Q: The target is a bacterial type II secretion system protein E domain-containing protein.

Target sequence: MCIRDRFWEEDRKRFDQLINRSHGVIFVTGPTGSGKSTTLYACLNRIDSKQKNIMTVEDPIEYQLESISQMQVASKKGMTFVNALRHILRQDPDVIMIGEVRDEETASTAIQSSLTGHLVFSTLHTNDAAGAVSRLLDFNVEPYLVSSSLICVLAQRLLRRVCPNCKQPYKPTEHELRELGILDCSKDATFYMGAGCDRCFDTGYRGRTGIYELMTINEDIREMIYKKESAGAIKRKAIGSGMQTLRMDGARKALDGVTTIAEVLRVTQSDAM

Starting minibinder: MREELRKLLTKLSKEYGIDPEDFIPKIMGIEGNPSDEEIDAFFDSFADEDELYQAFMSYVEAVQ

Co-folded model of the target and the binder:
């Protein structure tokens, strides 16, 4: 059973359009255990495999996907990400998923292939979406290649949900509200926590949900990437253009009674500039 | 038996700082949030408290 993540509705519609592009690269970023593999697999399952040749390279393959050719990394036998990716490219795929990008050669090959007619999905380990740009530059990918190929970056985390069996109203402190950036807009909100019960093993939490930060690469951001502007400047521009940050999405779920303020603060970073 | 095993897991989880919702899916080999039925099946798979304790301590060793 997979976690059913909930996007902000507008971002979900936008992302659904972006995963159907003919070429380019989409990165999902976050720490280990943030649900990146689940998100990528969901993306691949949404693409029409009857008309598209979908191939992956993974370390390891998490589970089998119907109508998708999945290759597993076997470094001891010389099957690295790069070697597998080069093999896949000879098979004329439409869509490629690379389990992760961790070195210059893999990054360069993925980016180059995305510019020659392939839609590429992969992962990075950055704190937010804008950081993915800096990470690709750290891999020595030329700025103009990043700006030309990058469709979007989806940053994500998992939050624990309030246990429905012991859910109870909670009055947050002014400090908590300020840290979440909602002090002025939360006066009518009711927040919740779990008291702890046998059904949640006394944690107050039962189940998990995703939070997301979708950075779409529009013309302004593409220009900023080309000029090598900082990740911070790119993030400020994206926020100014309507991007919801991980903390903003978490705050919304706390306001909706899905999770606690403490859980959002634990998992996300402040957006203060 | 489920009640006794559930209390044991609750106690061990607090003592070692382990989230049961990390432990249970890992032991069962499933992805995502375990259902109430899956949690019941998890506990039914253990013959006694010693079996659960050993599985838990093996998990602790693997994640530390």
């Amino acid at each position: 059973m997979c976690i059913r993540d909930r996007f902000w509705e507008e971002d979900r519609k936008r992302f659904d359009q972006l995963i159907n592009r003919s070429h380019g690269v989409i990165f999902v970023t976050g720490p280990t255990g943030s649900g990146k593999s689940t998100t990528l697999y969901a993306c691949l399952n949404r693409i029409d495999s009857k008309q598209k040749n979908i191939m992956t390279v993974e370390d390891p393959i998490e589970y089998q996907l119907e109508s998708i050719s999945q290759m597993q990394v076997a470094s001891k036998k010389g099957m690295t990400f790069v070697n597998a990716l080069r093999h896949i490219l000879r098979q004329d795929p439409d869509v490629i998923m690379i389990g992760e990008v961790r070195d210059e050669e893999t990054a360069s090959t993925a980016i180059q292939s995305s510019l020659t007619g392939h839609l590429v999905f992969s992962t990075l380990h950055t704190n937010d979406a804008a950081g993915a740009v800096s990470r690709l530059l750290d891999f020595n990918v030329e700025p103009y290649l990043v700006s030309s190929s990058l469709i979007c970056v989806l940053a994500q985390r998992l939050l624990r949900r309030v246990c429905p069996n012991c859910k109870q109203p909670y009055k947050p402190t002014e400090h908590e509200l300020r840290e979440l950036g909602i002090l002025d807009c939360s006066k009518d909100a009711t927040f919740y926590m779990g008291a702890g019960c046998d059904r949640c093993f006394d944690t107050g939490y039962r189940g998990r949900t995703g939070i997301y930060e979708l950075m779409t690469i529009n013309e302004d951001i593409r220009e900023m990437i080309y000029k090598k502007e900082s990740a911070g400047a790119i993030k400020r521009k994206a926020i100014g253009s309507g991007m919801q940050t991980l903390r903003m999405d978490g705050a919304r779920k706390a306001l909706d009674g899905v999770t606690t303020i403490a859980e959002v603060l634990r998992v996300t970073q402040s957006d203060a500039m | 038996m489920r009640e006794e095993l559930r209390k044991l897991l609750t106690k061990l989880s607090k003592e070692y700082g382990i989230d049961p919702e990390d432990f249970i899916p890992k032991i069962m080999g499933i992805e995502g949030n375990p259902s109430d039925e899956e949690i019941d099946a998890f506990f039914d798979s253990f013959a006694d408290e010693d079996e659960l304790y050993q599985a838990f301590m093996s998990y602790v060793e693997a994640v530390q």

A: All structures and binding outcomes here are computed predictions, not measurements.

Q: Binder Asp22 forms a salt bridge with target Arg208. What happens to predicted affinity with asparagine in its place?

A: It falls, so the parent sequence stays. Asn22 still hydrogen-bonds to Arg208, but the neutral amide gives up the charge pairing, which likely explains the loss.

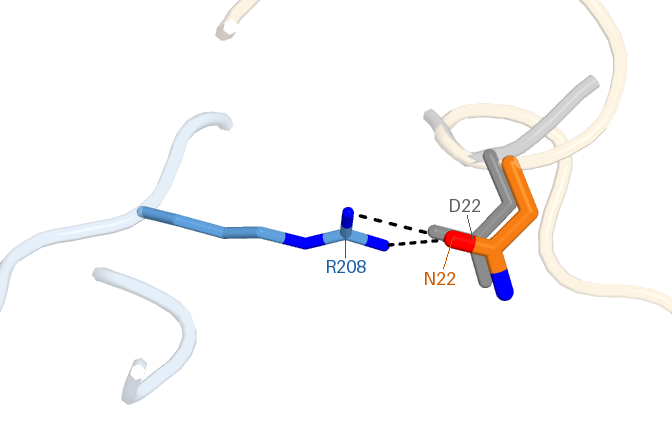
Asparagine in place of Asp22 beside Arg208, with the old side chain gray, the new one orange and target residues blue. Throughout, dashed lines are the polar contacts of just the one model drawn; the discussion ignores those that don't recur across predictions.

Q: Binder Glu21 lies against target Arg206, pairs with its charge and hydrogen-bonds to the Gly207 backbone. Would glutamine help or hurt?

A: Neither, in the model, and it is not kept. Gln21 still touches Arg206 and hydrogen-bonds to the target backbone at Gly207 and now Tyr205, perhaps offsetting the lost salt bridge.

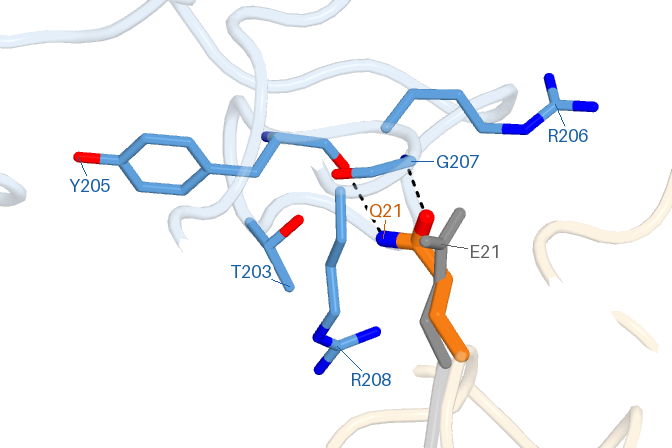
Glutamine in place of Glu21, near target Tyr205, Arg206 and Gly207.

Q: Binder Asp36 forms salt bridges with target Arg199 and Arg206. Does asparagine there, with isoleucine in place of Glu21, weaken binding?

A: Yes, predicted binding is weaker, and the binder cannot be placed reliably. Removing both acidic partners of Arg206 is a plausible cause, though the swaps cannot be separated.

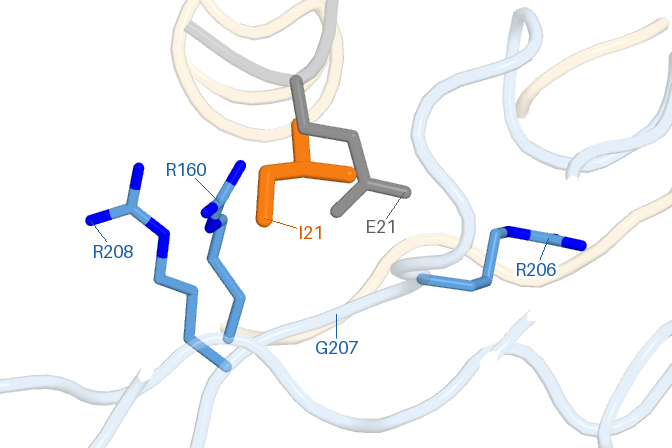
Isoleucine in place of Glu21, near target Arg206, Gly207 and Arg208.

Q: Binder Glu31 sits near the like-charged target Glu62, and binder Pro34 makes a backbone hydrogen bond to target Arg206. Would skipping a candidate with methionine at both mean missing a better binder?

A: No, predicted binding declines sharply, with no dependable docking arrangement. Removing an apparent repulsion brings no benefit in this pair, and the contacts do not say why.

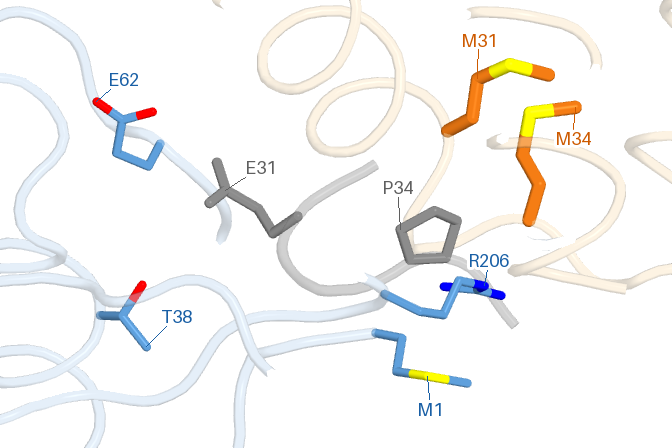
Methionines in place of Glu31 and Pro34, overlaid on the parent's pose near target Thr38, Glu62 and Arg206.

Q: Binder Gly17, in a loop, has no lasting contact with the target. Should asparagine there bind worse than the parent sequence?

A: No, it should bind better, and Asn17 joins the parent sequence. It makes no lasting contact either, so the interface does not explain the gain.

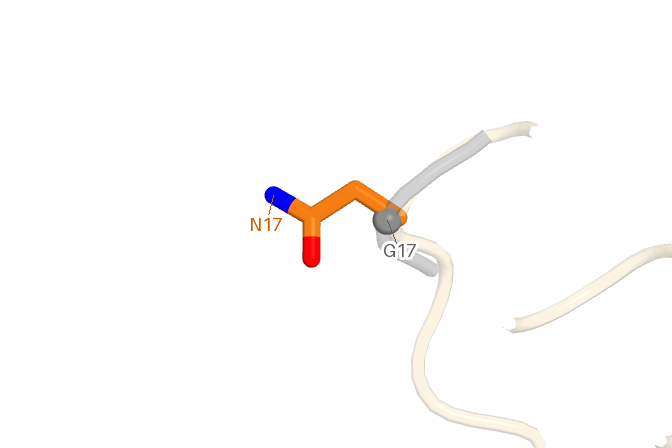
Asparagine in place of Gly17, with no target residue close enough to show.

Q: Binder Gly32 is another loop residue without a regular partner. What happens to affinity with tyrosine there?

A: Predicted affinity holds steady, so the parent sequence stands. The ring finds no consistent contact, and binder Asn33 loses its hydrogen bond to the target's Arg208 backbone.

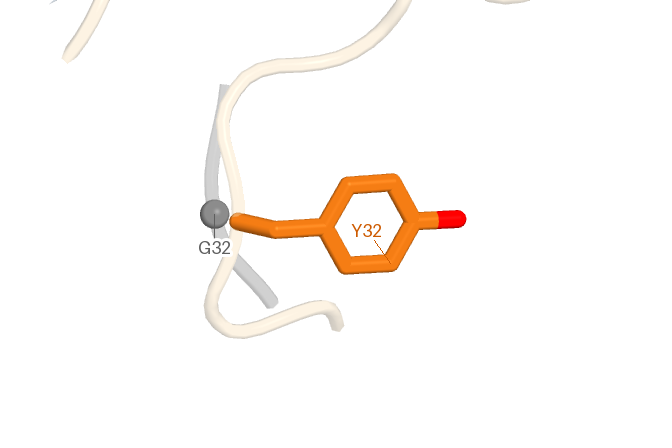
Tyrosine in place of Gly32, with no target residue near enough to draw.

Q: Binder Asp19 forms a salt bridge with target Arg208. Would glutamate there, plus lysine in place of Glu21, the partner of target Arg206, help or hurt?

A: Hurt badly, by prediction, leaving the binding mode uncertain. Lysine brings positive charge toward the target's arginines, a likely cause, although the longer acid at 19 may contribute.

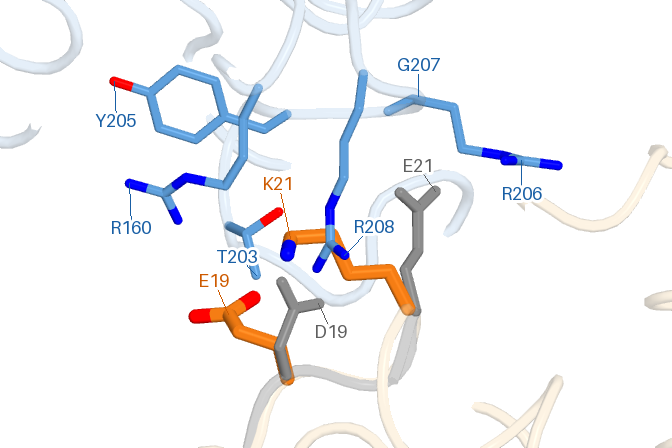
Glutamate in place of Asp19 and lysine in place of Glu21, overlaid on the parent's pose near target Arg160, Arg206 and Arg208.

Q: Binder Lys14 pairs with target Asp202, and binder Phe43 rests against target Phe201. Does histidine at both weaken binding?

A: Yes, the predicted loss is large, and no reliable complex emerges. Histidine is mostly uncharged and more polar than phenylalanine, so both the salt bridge and the hydrophobic contact could suffer.

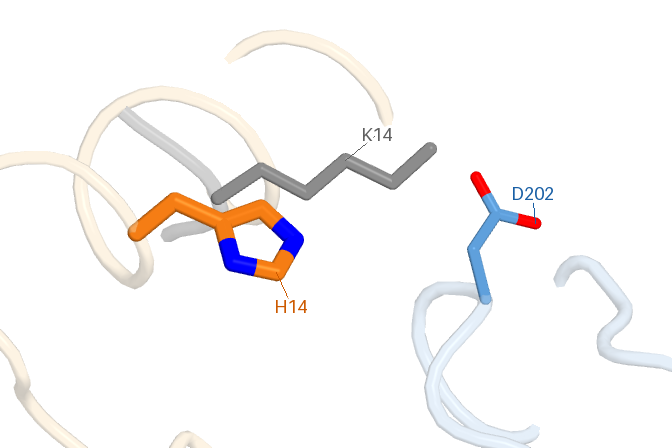
Histidine in place of Lys14, beside target Asp202.

Q: Suppose I drop the candidate with arginine in place of both Glu21, beside target Arg206, and Glu31, near target Glu62. Would I miss a better binder?

A: No, expected binding falls steeply, and the binder's placement is unclear. Arg31 might seem to complement Glu62, but Arg21 would face positive charges. Either swap could be responsible.

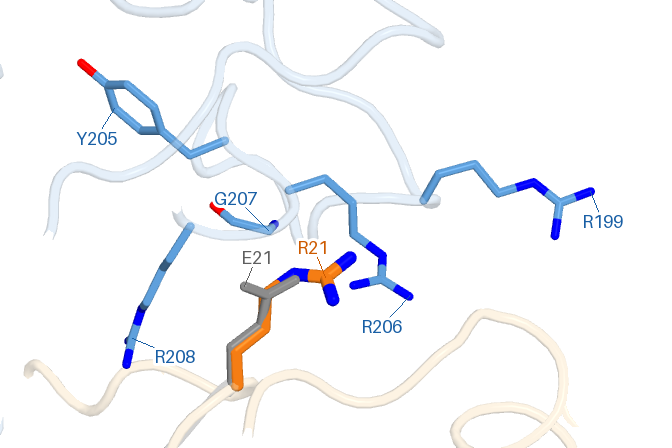
Arginine in place of Glu21, overlaid on the parent's pose near target Arg199, Arg206 and Arg208.

Q: Should leucine in place of Glu31 alone, removing the like charge near target Glu62, bind worse than the parent sequence?

A: Yes, it should bind far worse, with no trustworthy docked structure. This isolates position 31: the glutamate apparently supplies something leucine cannot, which its proximity to Glu62 does not explain.

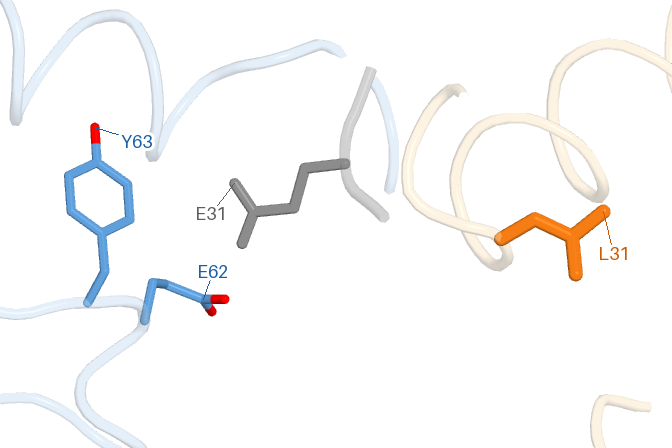
Leucine in place of Glu31, overlaid on the parent's pose near target Glu62 and Tyr63.

Q: Binder Pro34 bonds through its backbone to target Arg206, while Glu51, in the binder's fourth helix, has no stable contact. What happens with leucine in place of Pro34 and alanine in place of Glu51?

A: Predicted affinity rises, and both swaps enter the parent sequence. Leu34 keeps the backbone bond and Ala51 gains no partner, so the contacts neither explain the gain nor assign it to one swap.

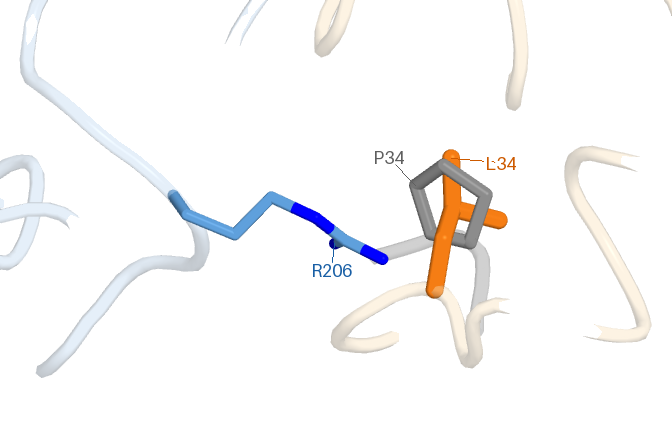
Leucine in place of Pro34, beside target Arg206.

Q: Met28, in the binder's second helix, does not consistently reach the target. Would asparagine there help or hurt?

A: Hurt, the model suggests, even though binder Glu21 gains a salt bridge to target Arg208, binder Ile30 meets target Thr38, and binder Glu31 leaves target Glu62. Asn28 itself makes no lasting contact. It may support the binder's fold less well than methionine.

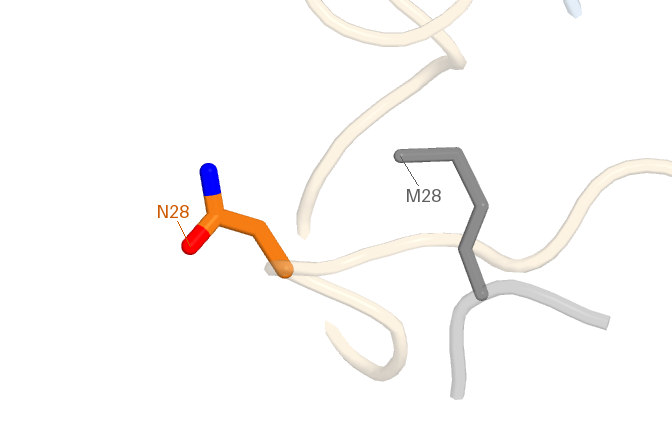
Asparagine in place of Met28, with the old binder overlaid on the new pose and no target residue nearby.

Q: Gly32 still has no regular partner. Does tyrosine there weaken the updated parent sequence?

A: No, predicted binding is about unchanged, and the swap is not kept. The ring now lies against target Thr38 and Leu158, and binder Glu31 leaves target Glu62. However, binder Asn33 and Ile39 lose touch with target Gly207 and Phe201, respectively, perhaps cancelling the benefit.

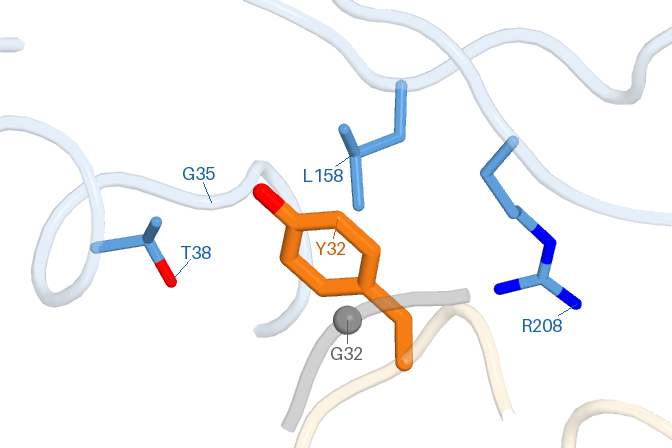
Tyrosine in place of Gly32, near target Gly35, Thr38, Leu158 and Arg208.

Q: Binder Leu34 has the backbone bond to target Arg206, and binder Glu31 is near target Glu62. Would leaving out methionine at both cost us a better binder?

A: No, predicted binding drops heavily, with no convincing fit. This agrees with position 31 disfavoring hydrophobic residues, though Met34 may share the blame.

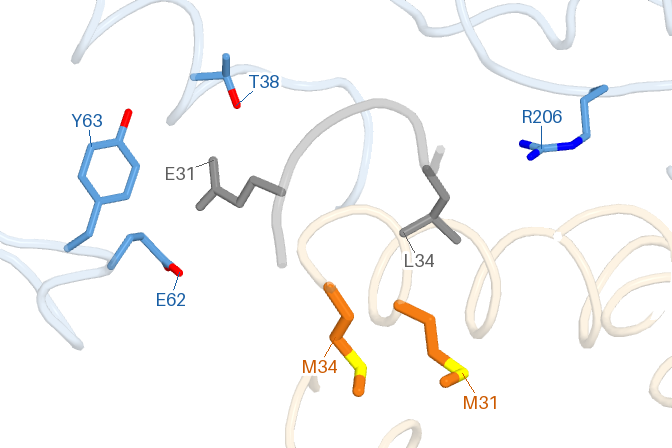
Methionines in place of Glu31 and Leu34, overlaid on the parent's pose near target Thr38, Glu62 and Arg206.

Q: Binder Arg6 touches target Asp198 and Phe201 and hydrogen-bonds to the Asp198 backbone. Should glutamate there, with arginine in place of Glu31 near target Glu62, bind worse?

A: Yes, it should bind much worse, and its position on the target is unresolved. Glu6 would put acid beside acid, and losing Glu31 is again suspect.

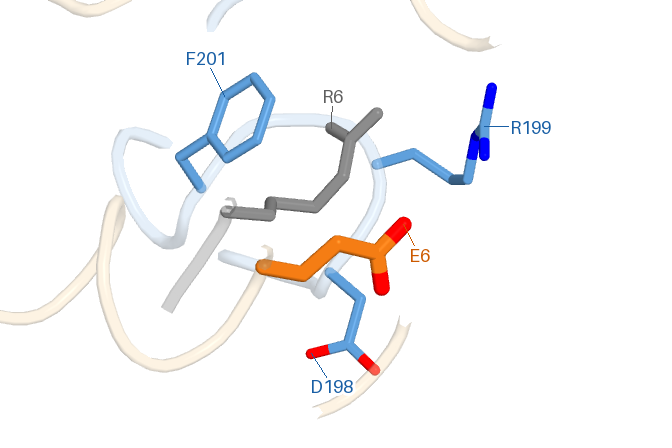
Glutamate in place of Arg6, near target Asp198, Arg199 and Phe201.

Q: Binder Thr10 touches target Phe201 and Asp202, while binder Asn33 touches target Gly207 and hydrogen-bonds to the Arg208 backbone. What happens with serine in place of Thr10 and glutamine in place of Asn33?

A: Predicted affinity falls sharply. Gln33 preserves the old contacts. Ser10 still touches Phe201 and bonds to its backbone, but loses Asp202, and binder Arg6 stops resting against Asp198 and Phe201. Looser packing without threonine's methyl group may be the cause, but neither swap appears alone.

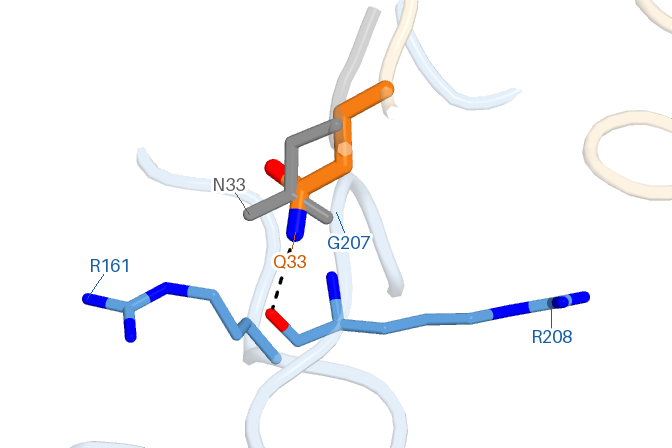
Glutamine in place of Asn33, near target Gly207 and Arg208.

Q: Ser58, in the binder's fourth helix, has no persistent target contact. Would glutamate help or hurt?

A: Neither, by prediction, so the parent sequence stays. Glu58 also finds no partner, and its charge is probably too remote to matter.

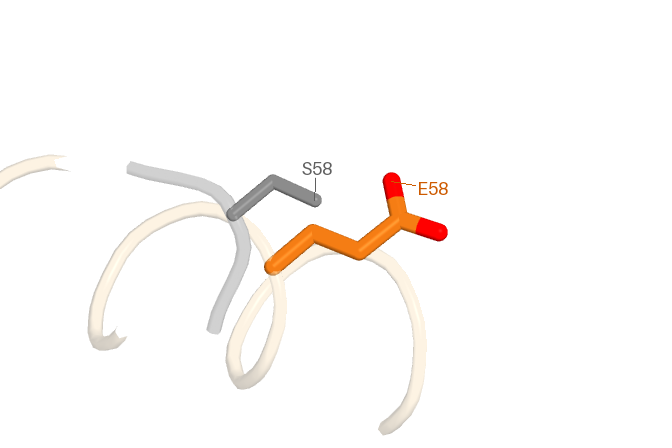
Glutamate in place of Ser58, with no target residue close enough to show.

Q: Neither Pro25, in the binder's second helix, nor Gly32 holds a contact with the target. Does tyrosine at both weaken binding?

A: No, predicted binding is stronger, and both are kept. Tyr25 lies against target Arg208, and Tyr32 against Gly35, Thr38, Leu158 and Arg208. Binder Asp19, Pro20 and Glu21 gain target Arg160, Thr203 and Arg208, respectively. Binder Glu31 leaves target Glu62, while binder Arg6 and Asn33 lose packing against target Asp198 and Gly207. Since Tyr32 alone changes little, Tyr25 seems to matter, alone or in partnership, plausibly because aromatic rings sit well against arginine.

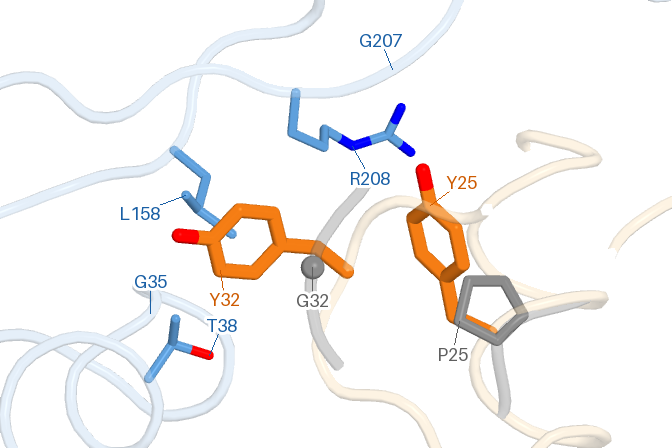
Tyrosines in place of Pro25 and Gly32 near target Thr38, Leu158 and Arg208, with the old binder overlaid on the new pose.

Q: Which design is best overall?

A: That candidate, which carries Asn17, Tyr25, Tyr32, Leu34 and Ala51. It is predicted to bind far better than the start, through a confidently modelled interface.

Final sequence: MREELRKLLTKLSKEYNIDPEDFIYKIMGIEYNLSDEEIDAFFDSFADEDALYQAFMSYVEAVQ

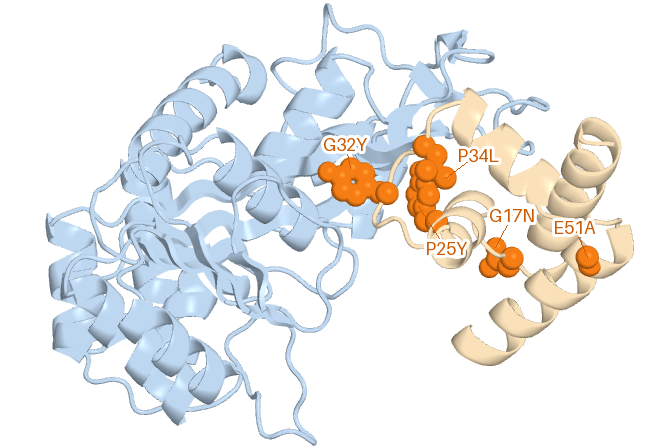
The final complex, with the target pale blue, the binder pale orange and the changed side chains as orange spheres.

Q: What does this target want from a binder?

A: The predictions favor acids at binder positions 19, 21, 22 and 36, facing target Arg160, Arg206 and Arg208, though glutamine is tolerated at 21. Tyr25 and Tyr32 together add aromatic packing around Arg208.

Target Phe201 is covered by the binder's hydrophobic Leu9, Pro20, Ile24 and Phe43, along with Arg6 and Thr10, while binder Lys14 pairs with target Asp202. The predictions also favor binder Glu31, which in the final model hydrogen-bonds to target Gly35 and Thr38.

They argue against replacing Glu31, neutralizing Asp22 or putting asparagine at 28. On the evidence of paired swaps only, they also disfavor positive charge at 21 and disturbing the binder residues around target Phe201 and Asp202.